The target is a bacterial DUF1579 domain-containing protein.

Target sequence: MRHLVFSLAALFAGLTTVAAAQNPPAPTPAPHPAAAAPQAGAKLADYAGTWDTKTMVGPKDSVVATYTLTVSADGKTWTRQFPNRDPIATRVLAFGGDSVVTETGPYQSVLRTGQMVTTWTTGHYHGKTMTGTFEAHYASGDVLKGKISATRR

Starting nanobody, numbered sequentially along the chain: QVQLQESGGGLVQAGGSLRLSCAASGGTFIIGLMGWFRQAPGKEREFVAASDLLIDKTYYADSVRGRFTISRDNAKNTVYLEMNSLKPEDTAVYYCAALLVGTKWGLREENFNFWGQGTQVTVSS

Computed backbone of the complex, before any changes:
């Protein structure tokens, strides 16, 4: 029997470090922003539609990614879709007034391919536009912060 | 295409200092990580230092930590490597390298998408 495959494991006399190296420690869950209490009179249905969203980072507001955000007519189903990717469910954590806080992930990062990320977004809508901020928390513990700008079709 | 231009290499006595510069120009790409590798004669190219241009984080090889400092000037799309307390072992060609947003992130040679032509640093005894 050829154990050329298992020389892979046993060749190192316990140097299956490949498995250990490929299994980084589980990241410590980062605290996410506290949810604001819902306000009477604000409705998730007010967000209904399809939003073309830009994510921006740095002092020059460089656009580093785009996606569509689709919100169902009743406001209960939120979906983010990056180009050439399957849709990702987005969870609403809080809303009130003109503001909403959402969570998307974990998903495969479009900015750091091969890394998992969870993104929290705070959006403030003004008619057909929404602006706000995001925090992208990588499995490594790195945090990228930036801005969003979206326009409803 | 991103083009990287190094400057600031030269000859210096041990214990001395040099400052390397790398200016990035051209292209429609957004650079996420920019830094320096070096290659001594007969050795493989090795990581020296890098600056993450998005999260304001820096990285150093253990052999240079405390002696080298990487900094940046975003207005000029330029990173600098301040090299202090230089040793003969620091003698190498120093290469600027850039890692693009949207690619596989890492500090290994294969993670970097664009490379400068290199600048020689020679540290005499």
């Amino acid at each position: 029997m050829r154990h050329l495959v298992f020389s892979l494991a046993a060749l190192f006399a316990g140097l299956t470090t490949v498995a250990a190296a490929q299994n980084p420690p589980a990241p410590t869950p980062a605290p996410h922003p506290a949810a604001a209490a819902p306000q009477a009179g604000a409705k998730l249905a007010d967000y209904a539609g399809t939003w073309d969203t830009k994510t921006m980072v740095g002092p020059k507001d460089s656009v580093v990614a785009t996606y569509t955000l689709t919100v169902s007519a009743d406001g209960k189903t939120w979906t983010r879709q990056f180009p050439n990717r399957d849709p990702i469910a987005t969870r609403v954590l809080a809303f009130g007034g003109d503001s909403v806080v959402t969570e998307t992930g974990p998903y495969q990062s479009v900015l750091r391919t091969g890394q998992m990320v969870t993104t929290w977004t705070t959006g403030h809508y003004h008619g057909k536009t929404m602006t706000g901020t995001f925090e992208a928390h990588y499995a490594s513990g790195d945090v990228l912060k930036g801005k969003i700008s979206a326009t409803r079709r | 295409q991103v083009q990287l231009q190094e400057s600031g290499g030269g000859l210096v006595q041990a214990g001395g200092s040099l400052r390397l510069s790398c200016a990035a120009s051209g292209g429609t790409f957004i650079i996420g990580l920019m830094g320096w590798f070096r290659q001594a004669p007969g050795k493989e190219r090795e990581f020296v230092a890098a600056s993450d241009l998005l999260i304001d984080k820096t990285y150093y090889a253990d052999s240079v930590r405390g002696r080298f400092t990487i900094s940046r000037d975003n207005a000029k799309n330029t990173v600098y490597l301040e090299m202090n307390s230089l040793k003969p072992e620091d003698t190498a060609v120093y290469y600027c390298a850039a890692l693009l947003v949207g690619t596989k992130w890492g500090l290994r040679e294969e993670n970097f998408n664009f490379w400068g032509q290199g600048t020689q640093v020679t540290v005499s005894s």

All structures and changes in binding described here come from computation, and none has been checked by experiment.

The first mutant changes the binder's Tyr59 to Val in CDR2 and Gly102 to Lys in CDR3. Predicted affinity decreases sharply. In the starting design, Tyr59 only grazes the target's Asp142, while Gly102 forms a backbone-to-backbone hydrogen bond with the target's Leu111. The mutant cannot be placed reliably. Such close backbone pairing may leave little room for lysine, but either mutation could be responsible.

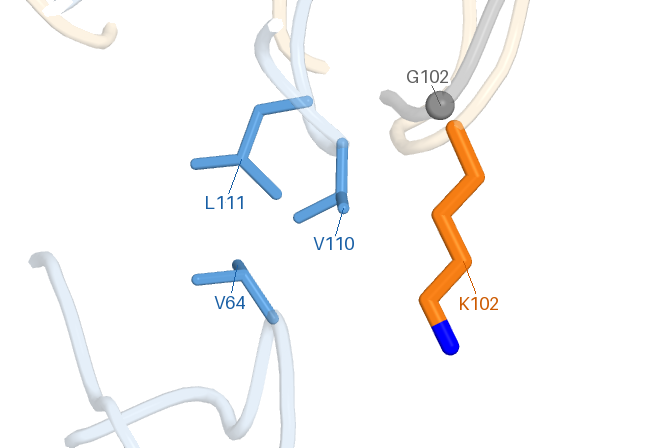
Gly102 to Lys, overlaid on the earlier pose near Val64, Val110 and Leu111, with the old side chain gray, the new one orange and target residues blue. Only one of the repeated predictions is pictured each time, with dashes for its possible hydrogen bonds; the text goes by what most predictions agree on, which may be fewer bonds.

Next come Ile30 to Val in CDR1 and Lys104 to Gln in CDR3. This mutant is superior by the score. Ile30 merely brushes the target's Ser62, Val63 and Val64, whereas the shorter valine packs against Val64. Gln104 retains the backbone hydrogen bond to the target's Thr113. The pose shifts, bringing the binder's Leu54 against Leu144 and its Trp105 against Gln115. Better overall seating may explain the gain, and this mutant becomes the parent.

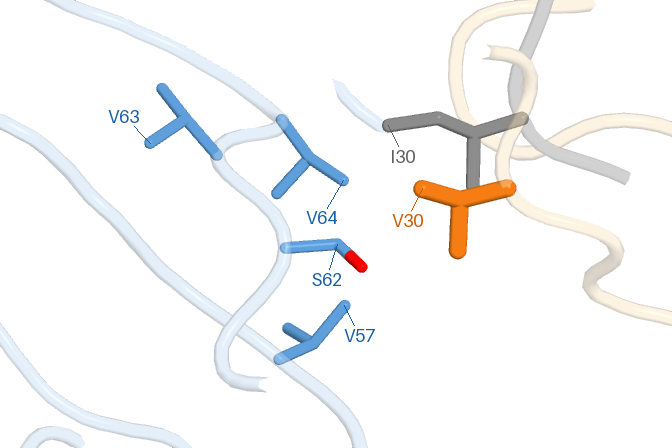
Ile30 to Val, with the target's Val57, Ser62, Val63 and Val64.

With Leu99 to Val in CDR3, predicted affinity is essentially unchanged. Neither side chain makes a lasting contact with the target. The binder's Trp105 loses its packing against Gln115, which suggests that this contact matters little. The parent is kept.

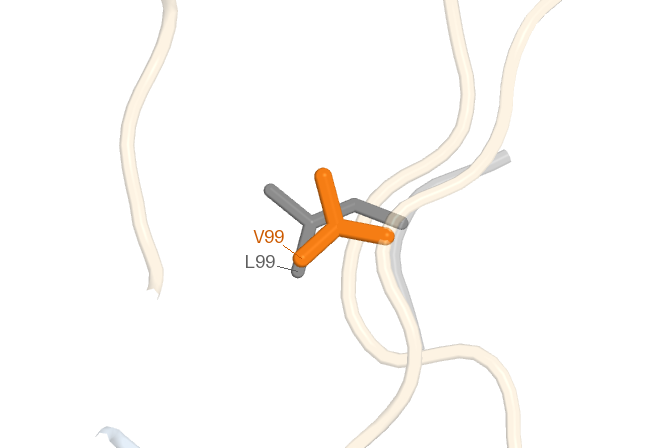
Leu99 to Val, with no target residue near enough to show.

Combining Val30 to Ile with Asp52 to Trp in CDR2 gives a mutant far inferior by the score. In the parent, Val30 rests on the target's Val64 and Asp52 forms a salt bridge with its Arg112. The mutant has no dependable pose. Since the starting design accommodates Ile30, the likelier cause is the exchange of a small, charged partner for a bulky, neutral ring.

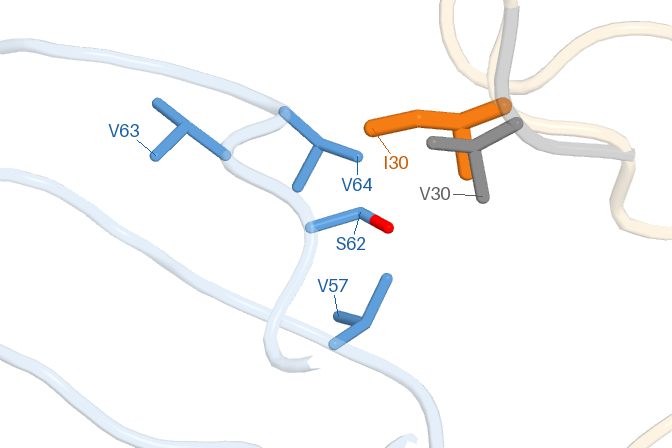
Val30 to Ile, overlaid on the earlier pose beside the target's Val57, Ser62, Val63 and Val64.

The following mutant carries Asp52 to Asn and Leu54 to Phe, both in CDR2. Predicted affinity decreases greatly, and the binding mode becomes uncertain. Asparagine keeps the shape of aspartate but lacks the charge to pair with the target's Arg112. Phenylalanine puts a rigid ring where Leu54 fits against Val57 and Leu144 on the target's strands. Their effects cannot be separated here.

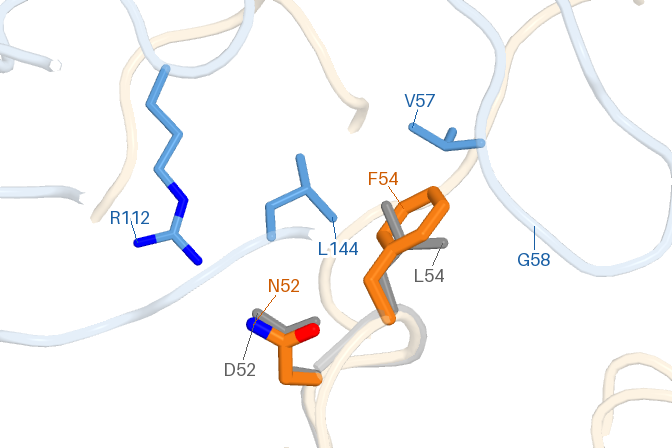
Asp52 to Asn and Leu54 to Phe, overlaid on the earlier pose with the target's Val57, Gly58, Arg112 and Leu144.

Leu54 to Phe is then paired with Thr103 to Leu in CDR3. By the score, the result is much inferior to the parent, and no convincing pose emerges. Thr103 pairs its backbone with that of the target's Thr113. Leucine could in principle do the same, but may favor a different loop shape. Phe54 is also suspect, having now appeared in two poor mutants.

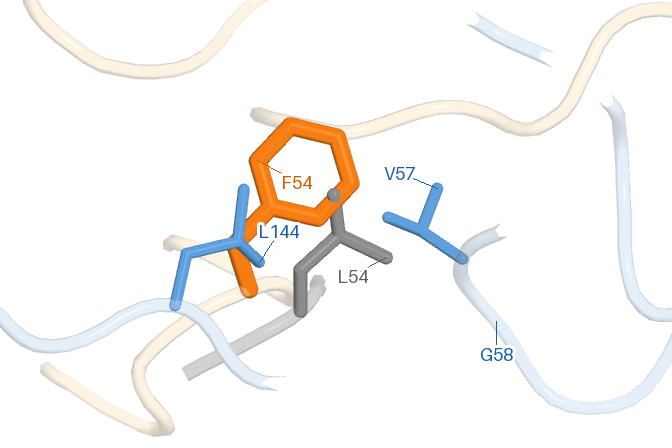
Leu54 to Phe, overlaid on the earlier pose near the target's Val57, Gly58 and Leu144.

Changing Glu109 to Pro in CDR3 leaves predicted affinity about level. Neither residue steadily touches the target, and this part of the loop apparently tolerates both a lost charge and a stiffer backbone. The mutation is not carried forward.

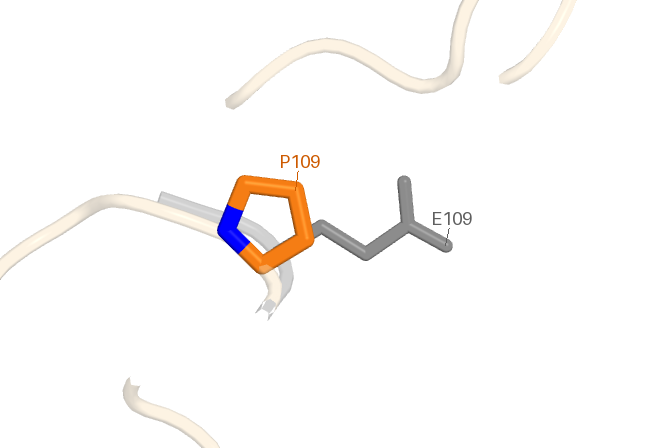
Glu109 to Pro, with no target residue close enough to draw.

Another mutant introduces two aromatic rings, Leu54 to Tyr and Gly102 to Tyr. It is inferior by a wide margin in the score. The parent uses these positions to pack on the target's Val57 and Leu144 and to hydrogen bond with Leu111, while the mutant finds no reliable placement. Crowding at either site is plausible.

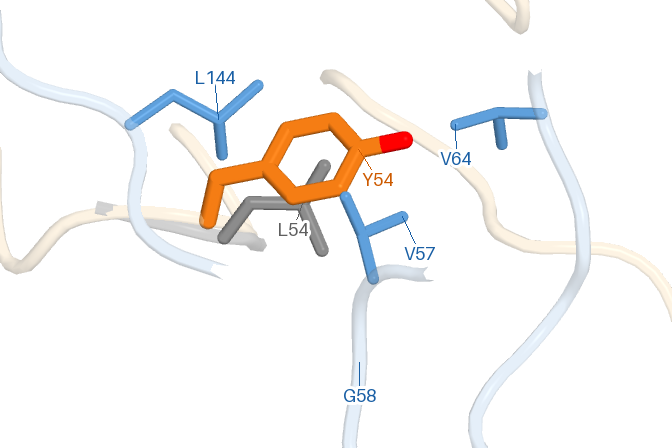
Leu54 to Tyr, overlaid on the earlier pose with the target's Val57, Gly58, Val64 and Leu144.

Phe29 to Asp in CDR1 is tested together with Leu99 to Val. Predicted affinity increases. Neither position holds a steady target contact before or after, and the binder's Trp105 again leaves Gln115, so the contacts do not explain the gain. Val99 alone was neutral, which points to Asp29 or to the combination. Both mutations enter the new parent.

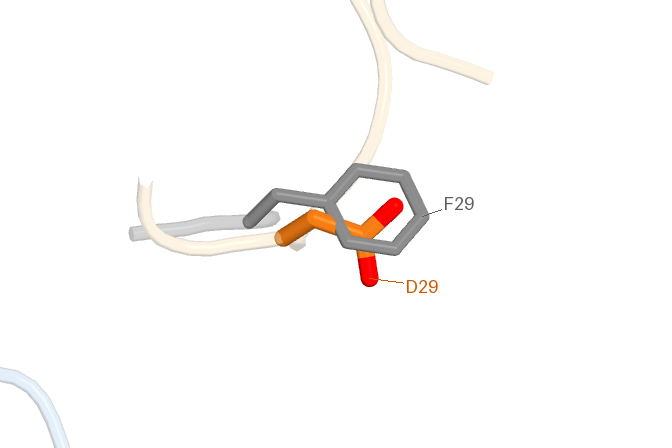
Phe29 to Asp, with no target residue within drawing range.

The next pair shortens two side chains, Ile55 to Val in CDR2 and Gln104 to Asn. The score rates this mutant inferior. Val55 still packs against the target's Asp142 and Leu144, and Asn104 keeps the backbone hydrogen bond to Thr113. However, the binder's Asp52 now lies close to the target's Asp142. Repulsion between these negative charges may account for the loss.

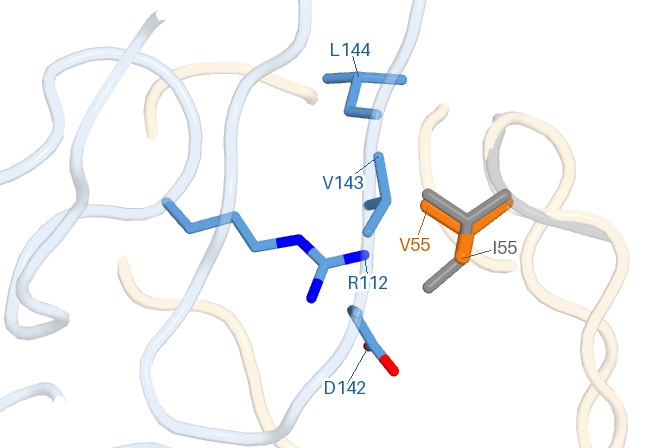
Ile55 to Val, with the old binder overlaid on the new pose near the target's Arg112, Asp142, Val143 and Leu144.

When Leu54 to Arg accompanies Gly102 to Asp, predicted affinity decreases steeply, and the complex cannot be modelled with confidence. Arginine brings charge to the nonpolar patch formed by the target's Val57 and Leu144, and aspartate adds a side chain where glycine meets Leu111. Every substitute tried at these positions is larger than the original, so lack of space could be a shared cause.

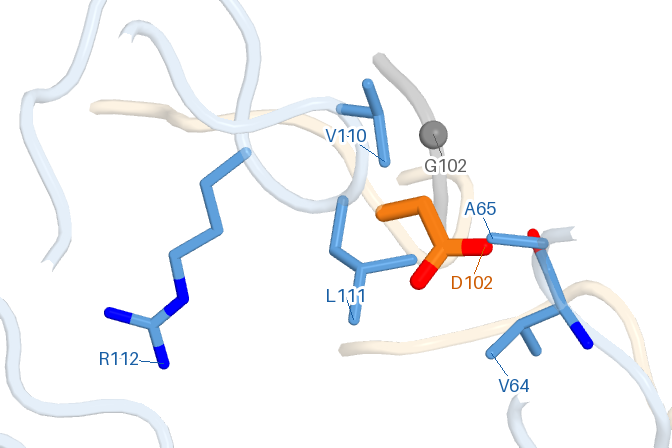
Gly102 to Asp, overlaid on the earlier pose among the target's Val64, Ala65, Val110, Leu111 and Arg112.

Val30 to Ile and Gln104 to Lys restore two starting residues. Predicted affinity decreases. Ile30 packs on the target's Val64 and Lys104 retains the bond to Thr113, but the pose shifts. The same contacts can thus accompany a poorer fit. This supports keeping Val30 and Gln104 together, without showing which matters more.

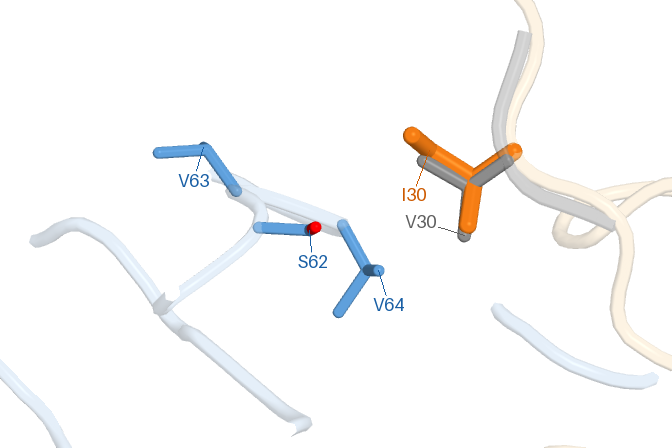
Val30 to Ile, with the old binder overlaid on the new pose beside the target's Ser62, Val63 and Val64.

Within CDR3, Val101 to Arg is combined with Thr103 to Pro. The mutant is far inferior by the score and lacks a trustworthy pose. Val101 normally lies against the target's Val64 and Leu111, a hydrophobic setting ill suited to arginine. Proline has no amide hydrogen and restricts the backbone, so it could disrupt the pairing with Thr113. Either change might suffice.

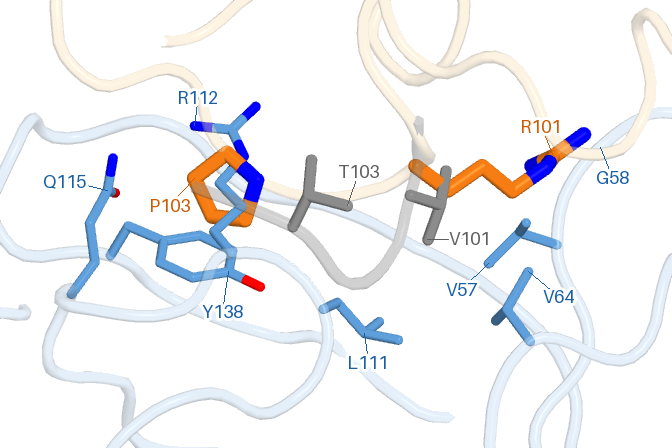
Val101 to Arg and Thr103 to Pro, overlaid on the earlier pose with target residues including Val64, Leu111 and Arg112.

Asp52 to Val is made on its own. Predicted affinity decreases drastically, and no pose is well supported. Valine cannot form the salt bridge with the target's Arg112, and here no second mutation shares the blame. Together with the tryptophan and asparagine mutants, this suggests that the negative charge anchors the interface.

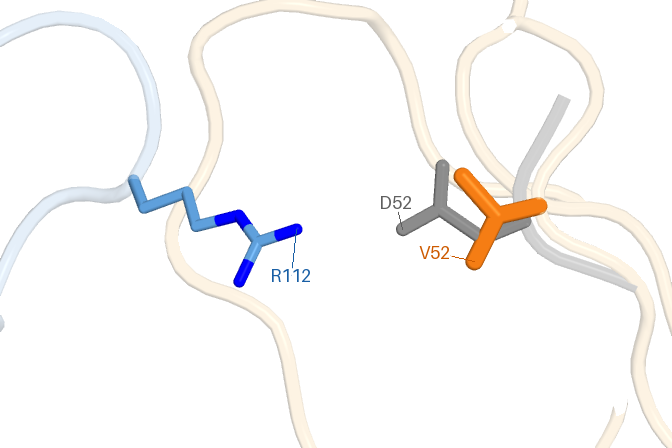
Asp52 to Val, overlaid on the earlier pose next to the target's Arg112.

A single mutation, Trp105 to Tyr in CDR3, yields a mutant superior by the score, and it is retained. Both rings pack against the target's Arg112, as aromatic side chains often do with arginine. The smaller tyrosine may fit more comfortably, although the unchanged contact does not reveal why.

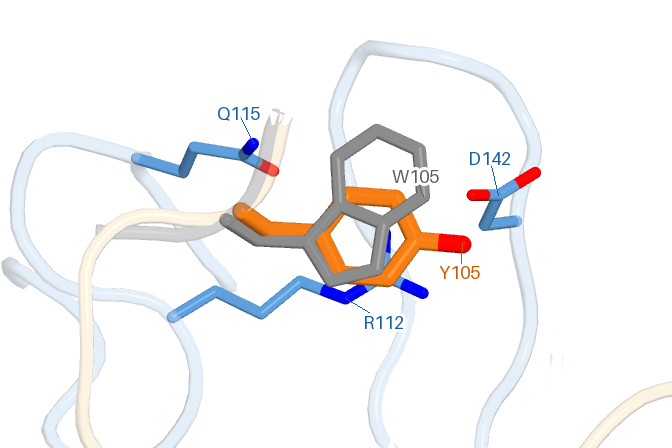
Trp105 to Tyr, with the target's Arg112, Gln115 and Asp142.

This last mutant is the best overall, carrying Phe29 to Asp, Ile30 to Val, Leu99 to Val, Lys104 to Gln and Trp105 to Tyr. Its interface is modelled with confidence, and its predicted affinity is far above that of the starting design.

Final sequence: QVQLQESGGGLVQAGGSLRLSCAASGGTDVIGLMGWFRQAPGKEREFVAASDLLIDKTYYADSVRGRFTISRDNAKNTVYLEMNSLKPEDTAVYYCAAVLVGTQYGLREENFNFWGQGTQVTVSS

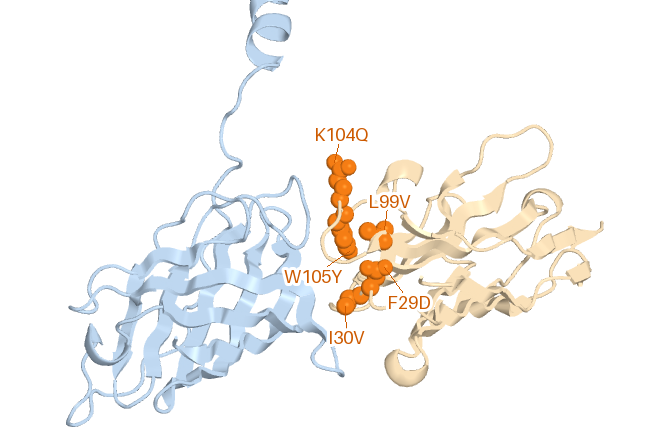
The whole final complex, with the target pale blue, the binder pale orange and side chains that differ from the start as orange spheres.

The predictions favor a binder that meets the target's Arg112 with both a negative charge, Asp52, and an aromatic ring at 105, preferably tyrosine. A second salt bridge, never varied here, joins the binder's Lys57 to the target's Asp142. Aliphatic side chains cover the hydrophobic surface: the binder's Val30 and Val101 lie on Val64, with Val101 also reaching Leu111, while its Leu54 and Ile55 share Leu144. In CDR3, Gly102, Thr103 and Gln104 supply backbone hydrogen bonds to the target's Leu111 and Thr113. Asp29 with Val99 is favored too, despite making no steady contact.

The clearest thing to avoid is losing the charge at binder position 52. The predictions also disfavor larger or charged residues at 54, 101 and 102, leucine or proline at 103, and shortening 55 and 104 together, though all of these cautions rest on double mutants.